Designing a nanobody against the p47 SEP domain

The target is the SEP domain of the NSFL1 cofactor p47 homolog from Dictyostelium discoideum: VVEVKVTFWNQGFTIDDGPLRKYDNPENKELLDDIQRGIVPRELQKKATTPNGLSVTLINNHNQDYV

The starting binder is a nanobody of 126 residues: EVQLVESGGGLVQPGGSLRLSCAASGRISSSDIMAWYRQAPGKGRELVAGIRSGRITVYADSVKGRFTISRDNAKNTLYLQMNSLRPEDTAVYYCAAIRRLGSISSLFDPSSVDYWGQGTLVTVSS

The two are predicted to dock like this:
Amino acid sequence: VVEVKVTFWNQGFTIDDGPLRKYDNPENKELLDDIQRGIVPRELQKKATTPNGLSVTLINNHNQDYV
Amino acid sequence: EVQLVESGGGLVQPGGSLRLSCAASGRISSSDIMAWYRQAPGKGRELVAGIRSGRITVYADSVKGRFTISRDNAKNTLYLQMNSLRPEDTAVYYCAAIRRLGSISSLFDPSSVDYWGQGTLVTVSS
Repeated sequence: VVEVKVTFWNQGFTIDDGPLRKYDNPENKELLDDIQRGIVPRELQKKATTPNGLSVTLINNHNQDYV
Repeated sequence: EVQLVESGGGLVQPGGSLRLSCAASGRISSSDIMAWYRQAPGKGRELVAGIRSGRITVYADSVKGRFTISRDNAKNTLYLQMNSLRPEDTAVYYCAAIRRLGSISSLFDPSSVDYWGQGTLVTVSS
């Protein structure tokens, strides 16, 4: 099972060690909607070889700015 | 309504393992969110881990890689496997259920919880 970490910051979110992605960017809408519904984001499914081979871990840093 | 009963707490040495269970009675569907929170002496309740549908999990940064949340929908039971336990993991652990699908990030705020268990004490001490 491939594990992906999504960290929520004040201004946006990061995927694993990647760059900050802003909440209001429409390119992120589908991913954020999937997370809100509690389903595995379709954008992240490409990281696994099967649909059930992905686990998403959410980390709450909402009170902190991304540096 | 829903009743949640935790078990599996106890005294364990640092580096040890425990598995907590939470038996749910009443109507809990596989789409409802279930979670573990903990409260150390003198502190507020904080999210440890949450799960929806078995494929979306939430962990506090302090427990990632050491704790694993899982859920057996057939038995209506929530589990927390705790490995590599540390003294700072000492707390009363509470099972929680959230019925309404809202923002999953609201799990970080315990005021969103609809049902609480009575708690089970975990003490990590040499």

The site on the target includes strand residues E3, F8 and L54 through N60, helical I35 and Q36, and loop residues such as G38, I39, V40, N61 and H62. Numbering is sequential along each chain, not an antibody scheme. All structures and binding outcomes here are computed, with nothing measured in a lab. Each design is made from, and compared with, the best one so far, called the parent.

1. Problem: Would R55->L, in CDR2, be preferred over the starting nanobody for engaging the target? Solution: No, the two are predicted to fare equally poorly. Leucine removes a positive charge, but neither version can be placed reliably on the target, so there are no contacts to compare. The start remains the parent.

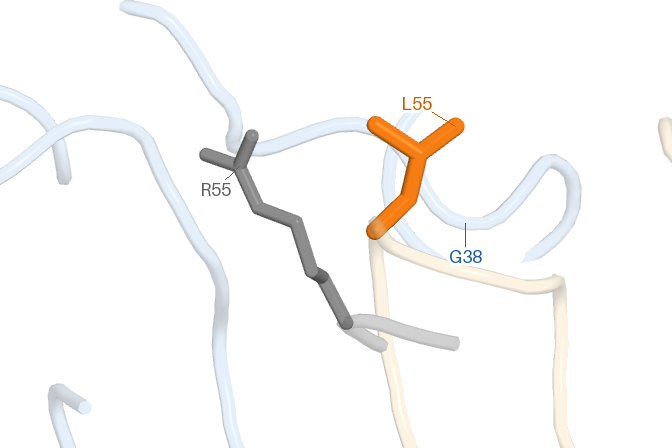
R55->L near target G38, with the old binder overlaid on the new pose, the old side chain gray, the new one orange and the target blue. The close-ups each come from a single predicted structure, whose polar contacts are dashed; only those that persist from model to model count as bonds in the text.

2. Problem: Would F108->D, in CDR3, disrupt binding? Solution: No, predicted binding is just as poor as before. Trading an aromatic ring for a small acid leaves the binding mode unresolved, and the parent stays.

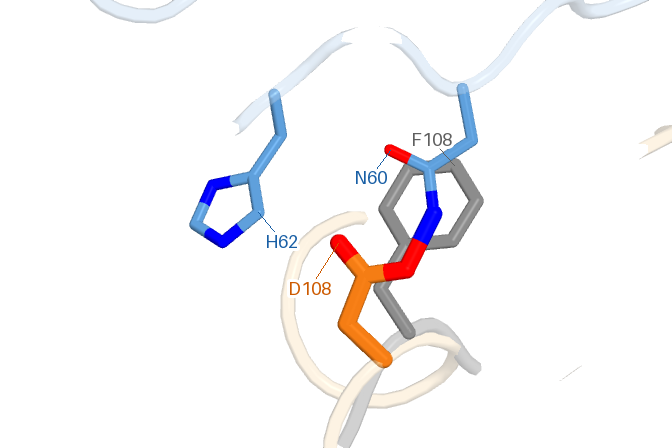
F108->D beside target N60 and H62, with the old binder overlaid on the new pose.

3. Problem: Would dropping T57->M + V58->Y + I104->L + F108->H mean missing a better binder? Solution: No, the prediction is equally poor. These changes across CDR2 and CDR3 still yield no dependable placement, and none is kept.

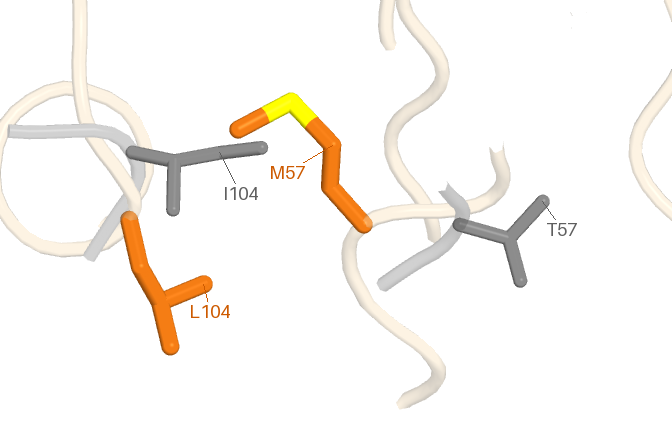
T57->M + I104->L, with the old binder overlaid on the new pose and no target residue near enough to draw.

4. Problem: Does V58->A + G102->D gain or lose affinity compared with the parent? Solution: It gains predicted affinity, and a definite pose emerges. In CDR2, A58 rests against target L58, while in CDR3, D102 hydrogen-bonds through its backbone to target Q36. That bond does not use the new acidic group, and neither change can be credited separately. This design becomes the parent.

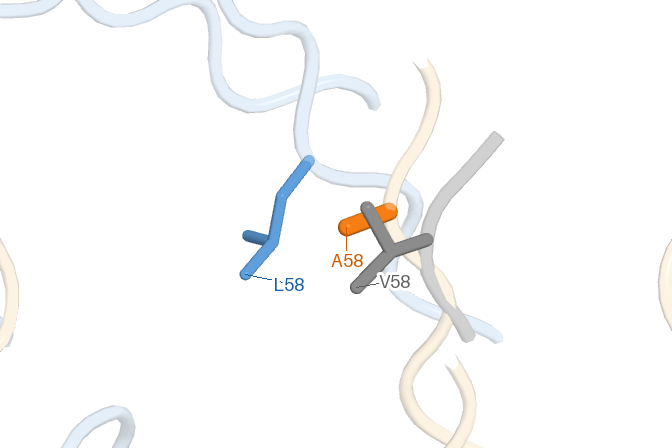
V58->A beside target L58.

5. Problem: Is I56->F, in CDR2, likely to gain or lose affinity? Solution: A large gain is predicted. The isoleucine lies against target G38, I39 and L58, whereas the phenylalanine meets target I35, Q36 and V56 in a shifted pose. Binder R52 leaves target G38 to hydrogen-bond with Q36. Binder R55 and T57 form backbone bonds with target L54, giving up bonds to target V56 and T57 respectively. The larger ring may help by reseating the loop along the strand. The change carries forward.

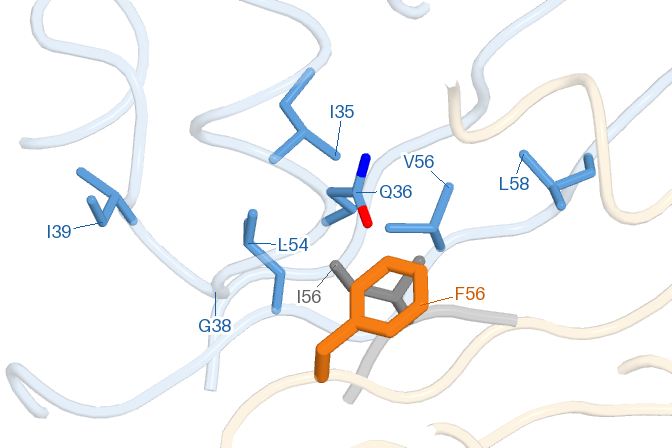
I56->F among target I35, Q36, G38, I39, L54, V56 and L58.

6. Problem: Would R52->I + G54->P + F56->I + S112->A be preferred over the parent? Solution: Yes, it is predicted to bind better. The pose moves again, and the restored I56 nestles among target I35, G38, I39, V40, V56 and L58, a largely nonpolar patch suited to its branched hydrocarbon. Binder I52 only grazes the target, losing arginine's hydrogen bonds to Q36. The backbone bonds to target L54 also go, but binder S53 now bonds to the backbone of target G38, and binder R55 leans on target V40.

Binder positions 54 in CDR2 and 112 in CDR3 make no lasting contact before or after. Since phenylalanine wins in design 5, the best residue at 56 may depend on its neighbours, or the other changes may outweigh its loss. All four carry forward.

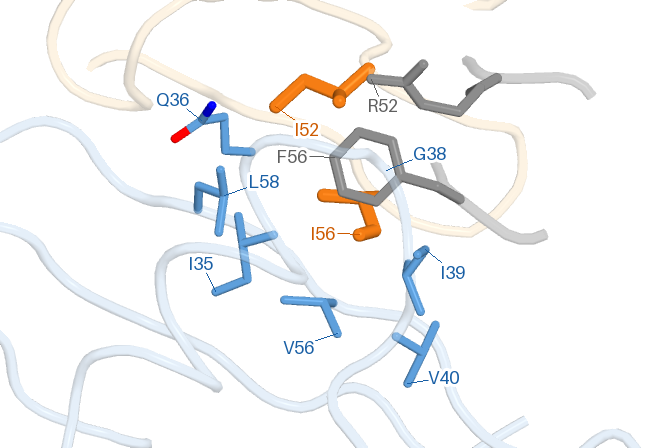
F56->I + R52->I with target I35, Q36, G38, I39, V40, V56 and L58.

7. Problem: Would P110->A, in CDR3, disrupt binding? Solution: No, it slightly enhances predicted binding. Neither residue touches the target consistently, and binder L101 loses its backbone bond to target Q36, so the contacts do not explain the gain. Removing proline's constraint may let the loop relax. This is the new parent.

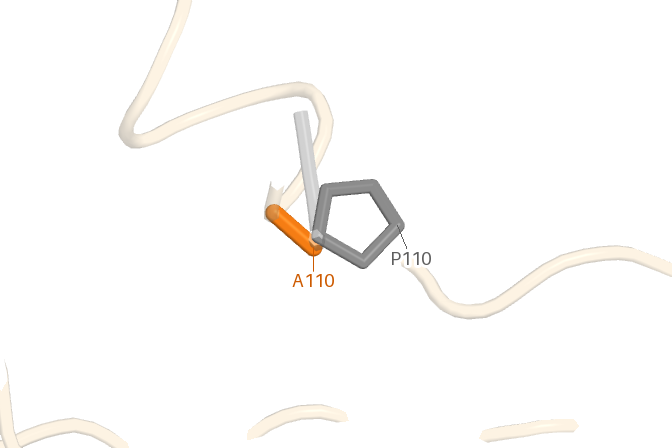
P110->A, with no target residue near enough to draw.

8. Problem: Would leaving out R55->S mean missing a better binder? Solution: No, modelled binding is about the same. Serine gives up arginine's contact with target V40 but keeps the backbone bond to target V56, suggesting that the long, charged side chain is dispensable. The parent stays.

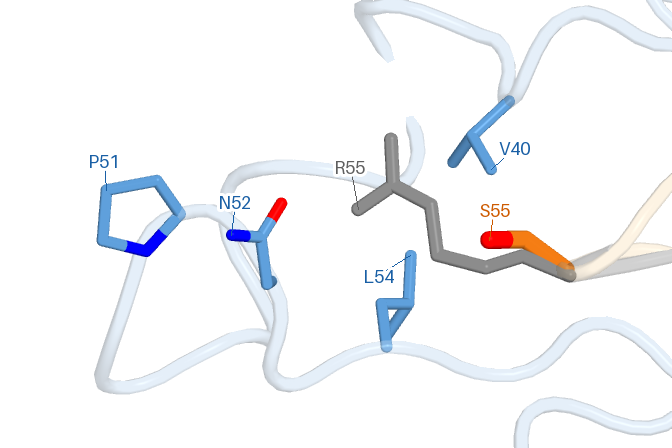
R55->S near target V40, P51, N52 and L54.

9. Problem: Does A58->L gain or lose affinity? Solution: Neither; computed affinity is conserved. Both side chains touch target L58. New hydrogen bonds to target L54 and Q36 may offset the losses: binder I56 parts from target I35, and framework K64 loses its salt bridge to target E3 and its contact with target T57. The change is not kept.

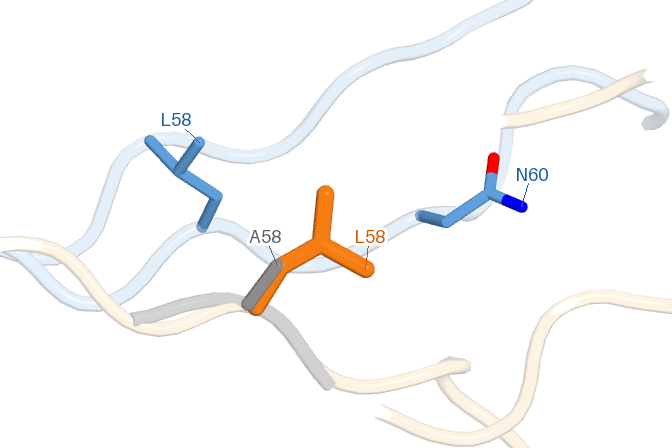
A58->L beside target L58 and N60.

10. Problem: Is R55->F + A58->V + Y59->L + I104->M likely to gain or lose affinity? Solution: It is predicted to lose affinity. In CDR2, F55 touches target N52 instead of V40, V58 still meets target L58, and L59 touches target I59 instead of T57, with the backbone bonds intact. In CDR3, methionine keeps target F8 and Q36 but misses I35 and L58, which isoleucine reaches. Binder I56 also loses target I35 and V56, and the salt bridge to target E3 breaks. Thinner hydrophobic packing is a plausible cause, though no single change can be blamed. The parent stays.

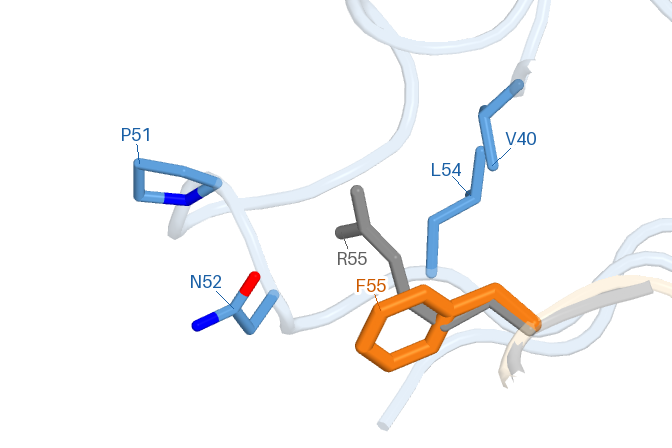
R55->F near target V40, P51, N52 and L54.

11. Problem: Would T57->N, in CDR2, be preferred over the parent? Solution: No, neither is predicted to bind better. Both residues pair with target V56 and L58 through main-chain hydrogen bonds, which probably explains the tolerance. Added bonds from binder R55 to target P51 and from binder D61 to target N61 bring no evident benefit, and threonine stays.

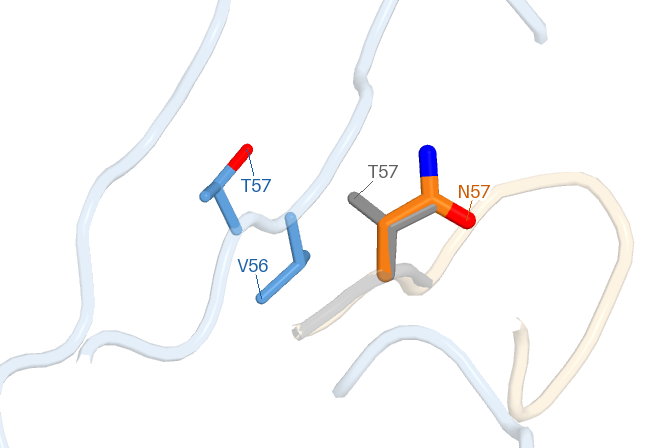
Binder T57->N beside target V56 and T57.

12. Problem: Would I104->S, in CDR3, disrupt binding? Solution: Yes, predicted binding is severely disrupted. Isoleucine fits against target F8, I35, Q36 and L58, whereas the small, polar serine merely brushes target L54 in a different pose. This suggests that I104 is a hydrophobic anchor between the target's helix and strands. The parent is retained.

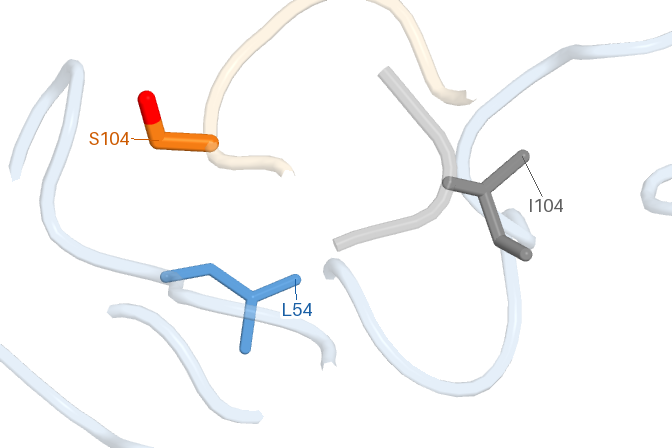
I104->S and target L54, with the old binder overlaid on the new pose.

13. Problem: Would dropping P54->A + A58->V mean missing a better binder? Solution: No, it is expected to bind about the same. Binder position 54 still has no stable contact, and valine, like alanine, meets target L58. As in design 9, binder R55 gains a bond to target L54, while binder I56 loses target I35 and binder K64 loses target E3 and T57. Extra bulk at 58 seems only to trade contacts. Neither change is kept.

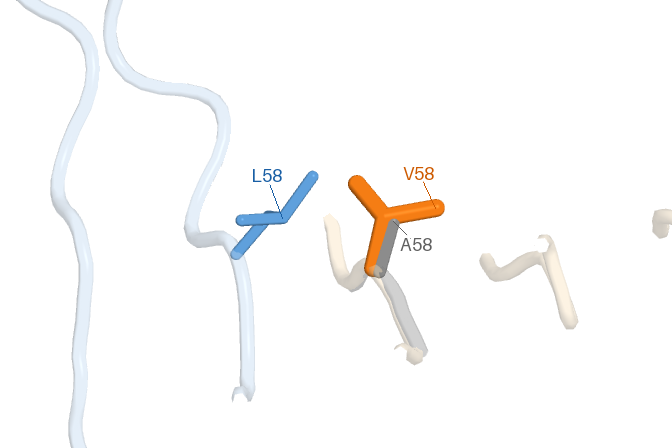
A58->V beside target L58.

14. Problem: Does R55->F alone gain or lose affinity compared with the parent? Solution: It loses a little predicted affinity. Phenylalanine keeps both the contact with target V40 and the backbone bond to target V56, and binder L101 regains its bond to target Q36, so the contacts do not account for the dip. Because serine is tolerated, the ring's shape is a likelier cause than the lost charge. The parent stays.

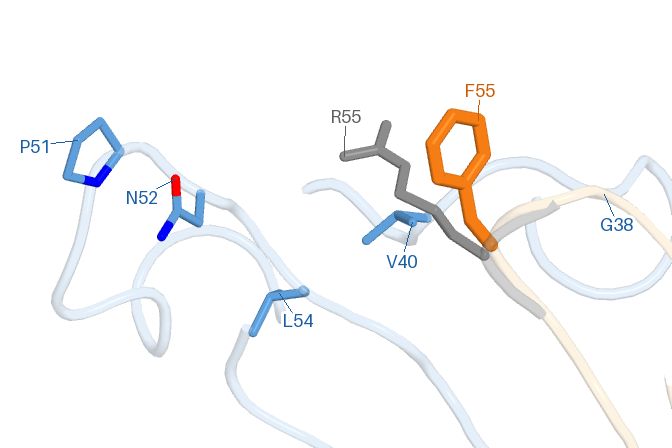
R55->F near target G38, V40, P51, N52 and L54.

The best overall is design 7, which carries R52->I + G54->P + V58->A + G102->D + P110->A + S112->A. It has a confidently modelled interface and is predicted to bind far better than the start.

Its sequence is: EVQLVESGGGLVQPGGSLRLSCAASGRISSSDIMAWYRQAPGKGRELVAGIISPRITAYADSVKGRFTISRDNAKNTLYLQMNSLRPEDTAVYYCAAIRRLDSISSLFDASAVDYWGQGTLVTVSS

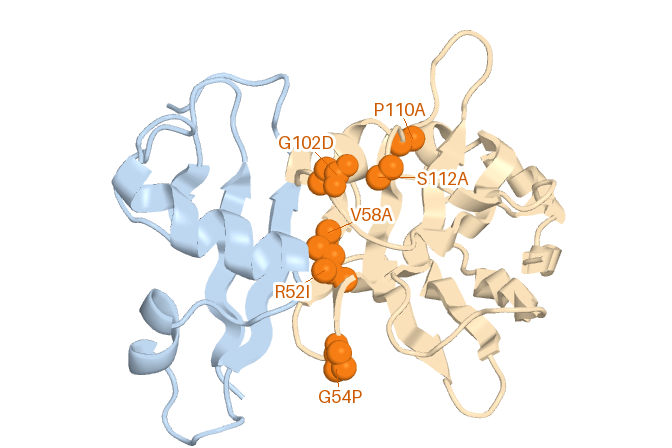
The final complex, with the target pale blue, the binder pale orange and side chains that differ from the start as orange spheres.

The predictions favor a binder whose CDR2 runs along the target strand, with the backbones of binder positions 55, 57 and 59 bonded to target V56, L58 and N60. There is some freedom in this stretch of the binder: arginine or serine serves at 55, threonine or asparagine at 57, and alanine is enough at 58.

They also favor hydrophobic side chains at binder positions 56 and 104, both isoleucine in the final pose, covering the patch around target I35 and L58. Around this core, binder F108 lies against target F8, N60 and H62, binder S53 and D102 hydrogen-bond to target G38 and Q36 respectively, and binder K64 makes an apparently dispensable salt bridge with target E3. The predictions argue most strongly against a small polar residue at 104, plainly against the combined changes of design 10, and mildly against phenylalanine at 55.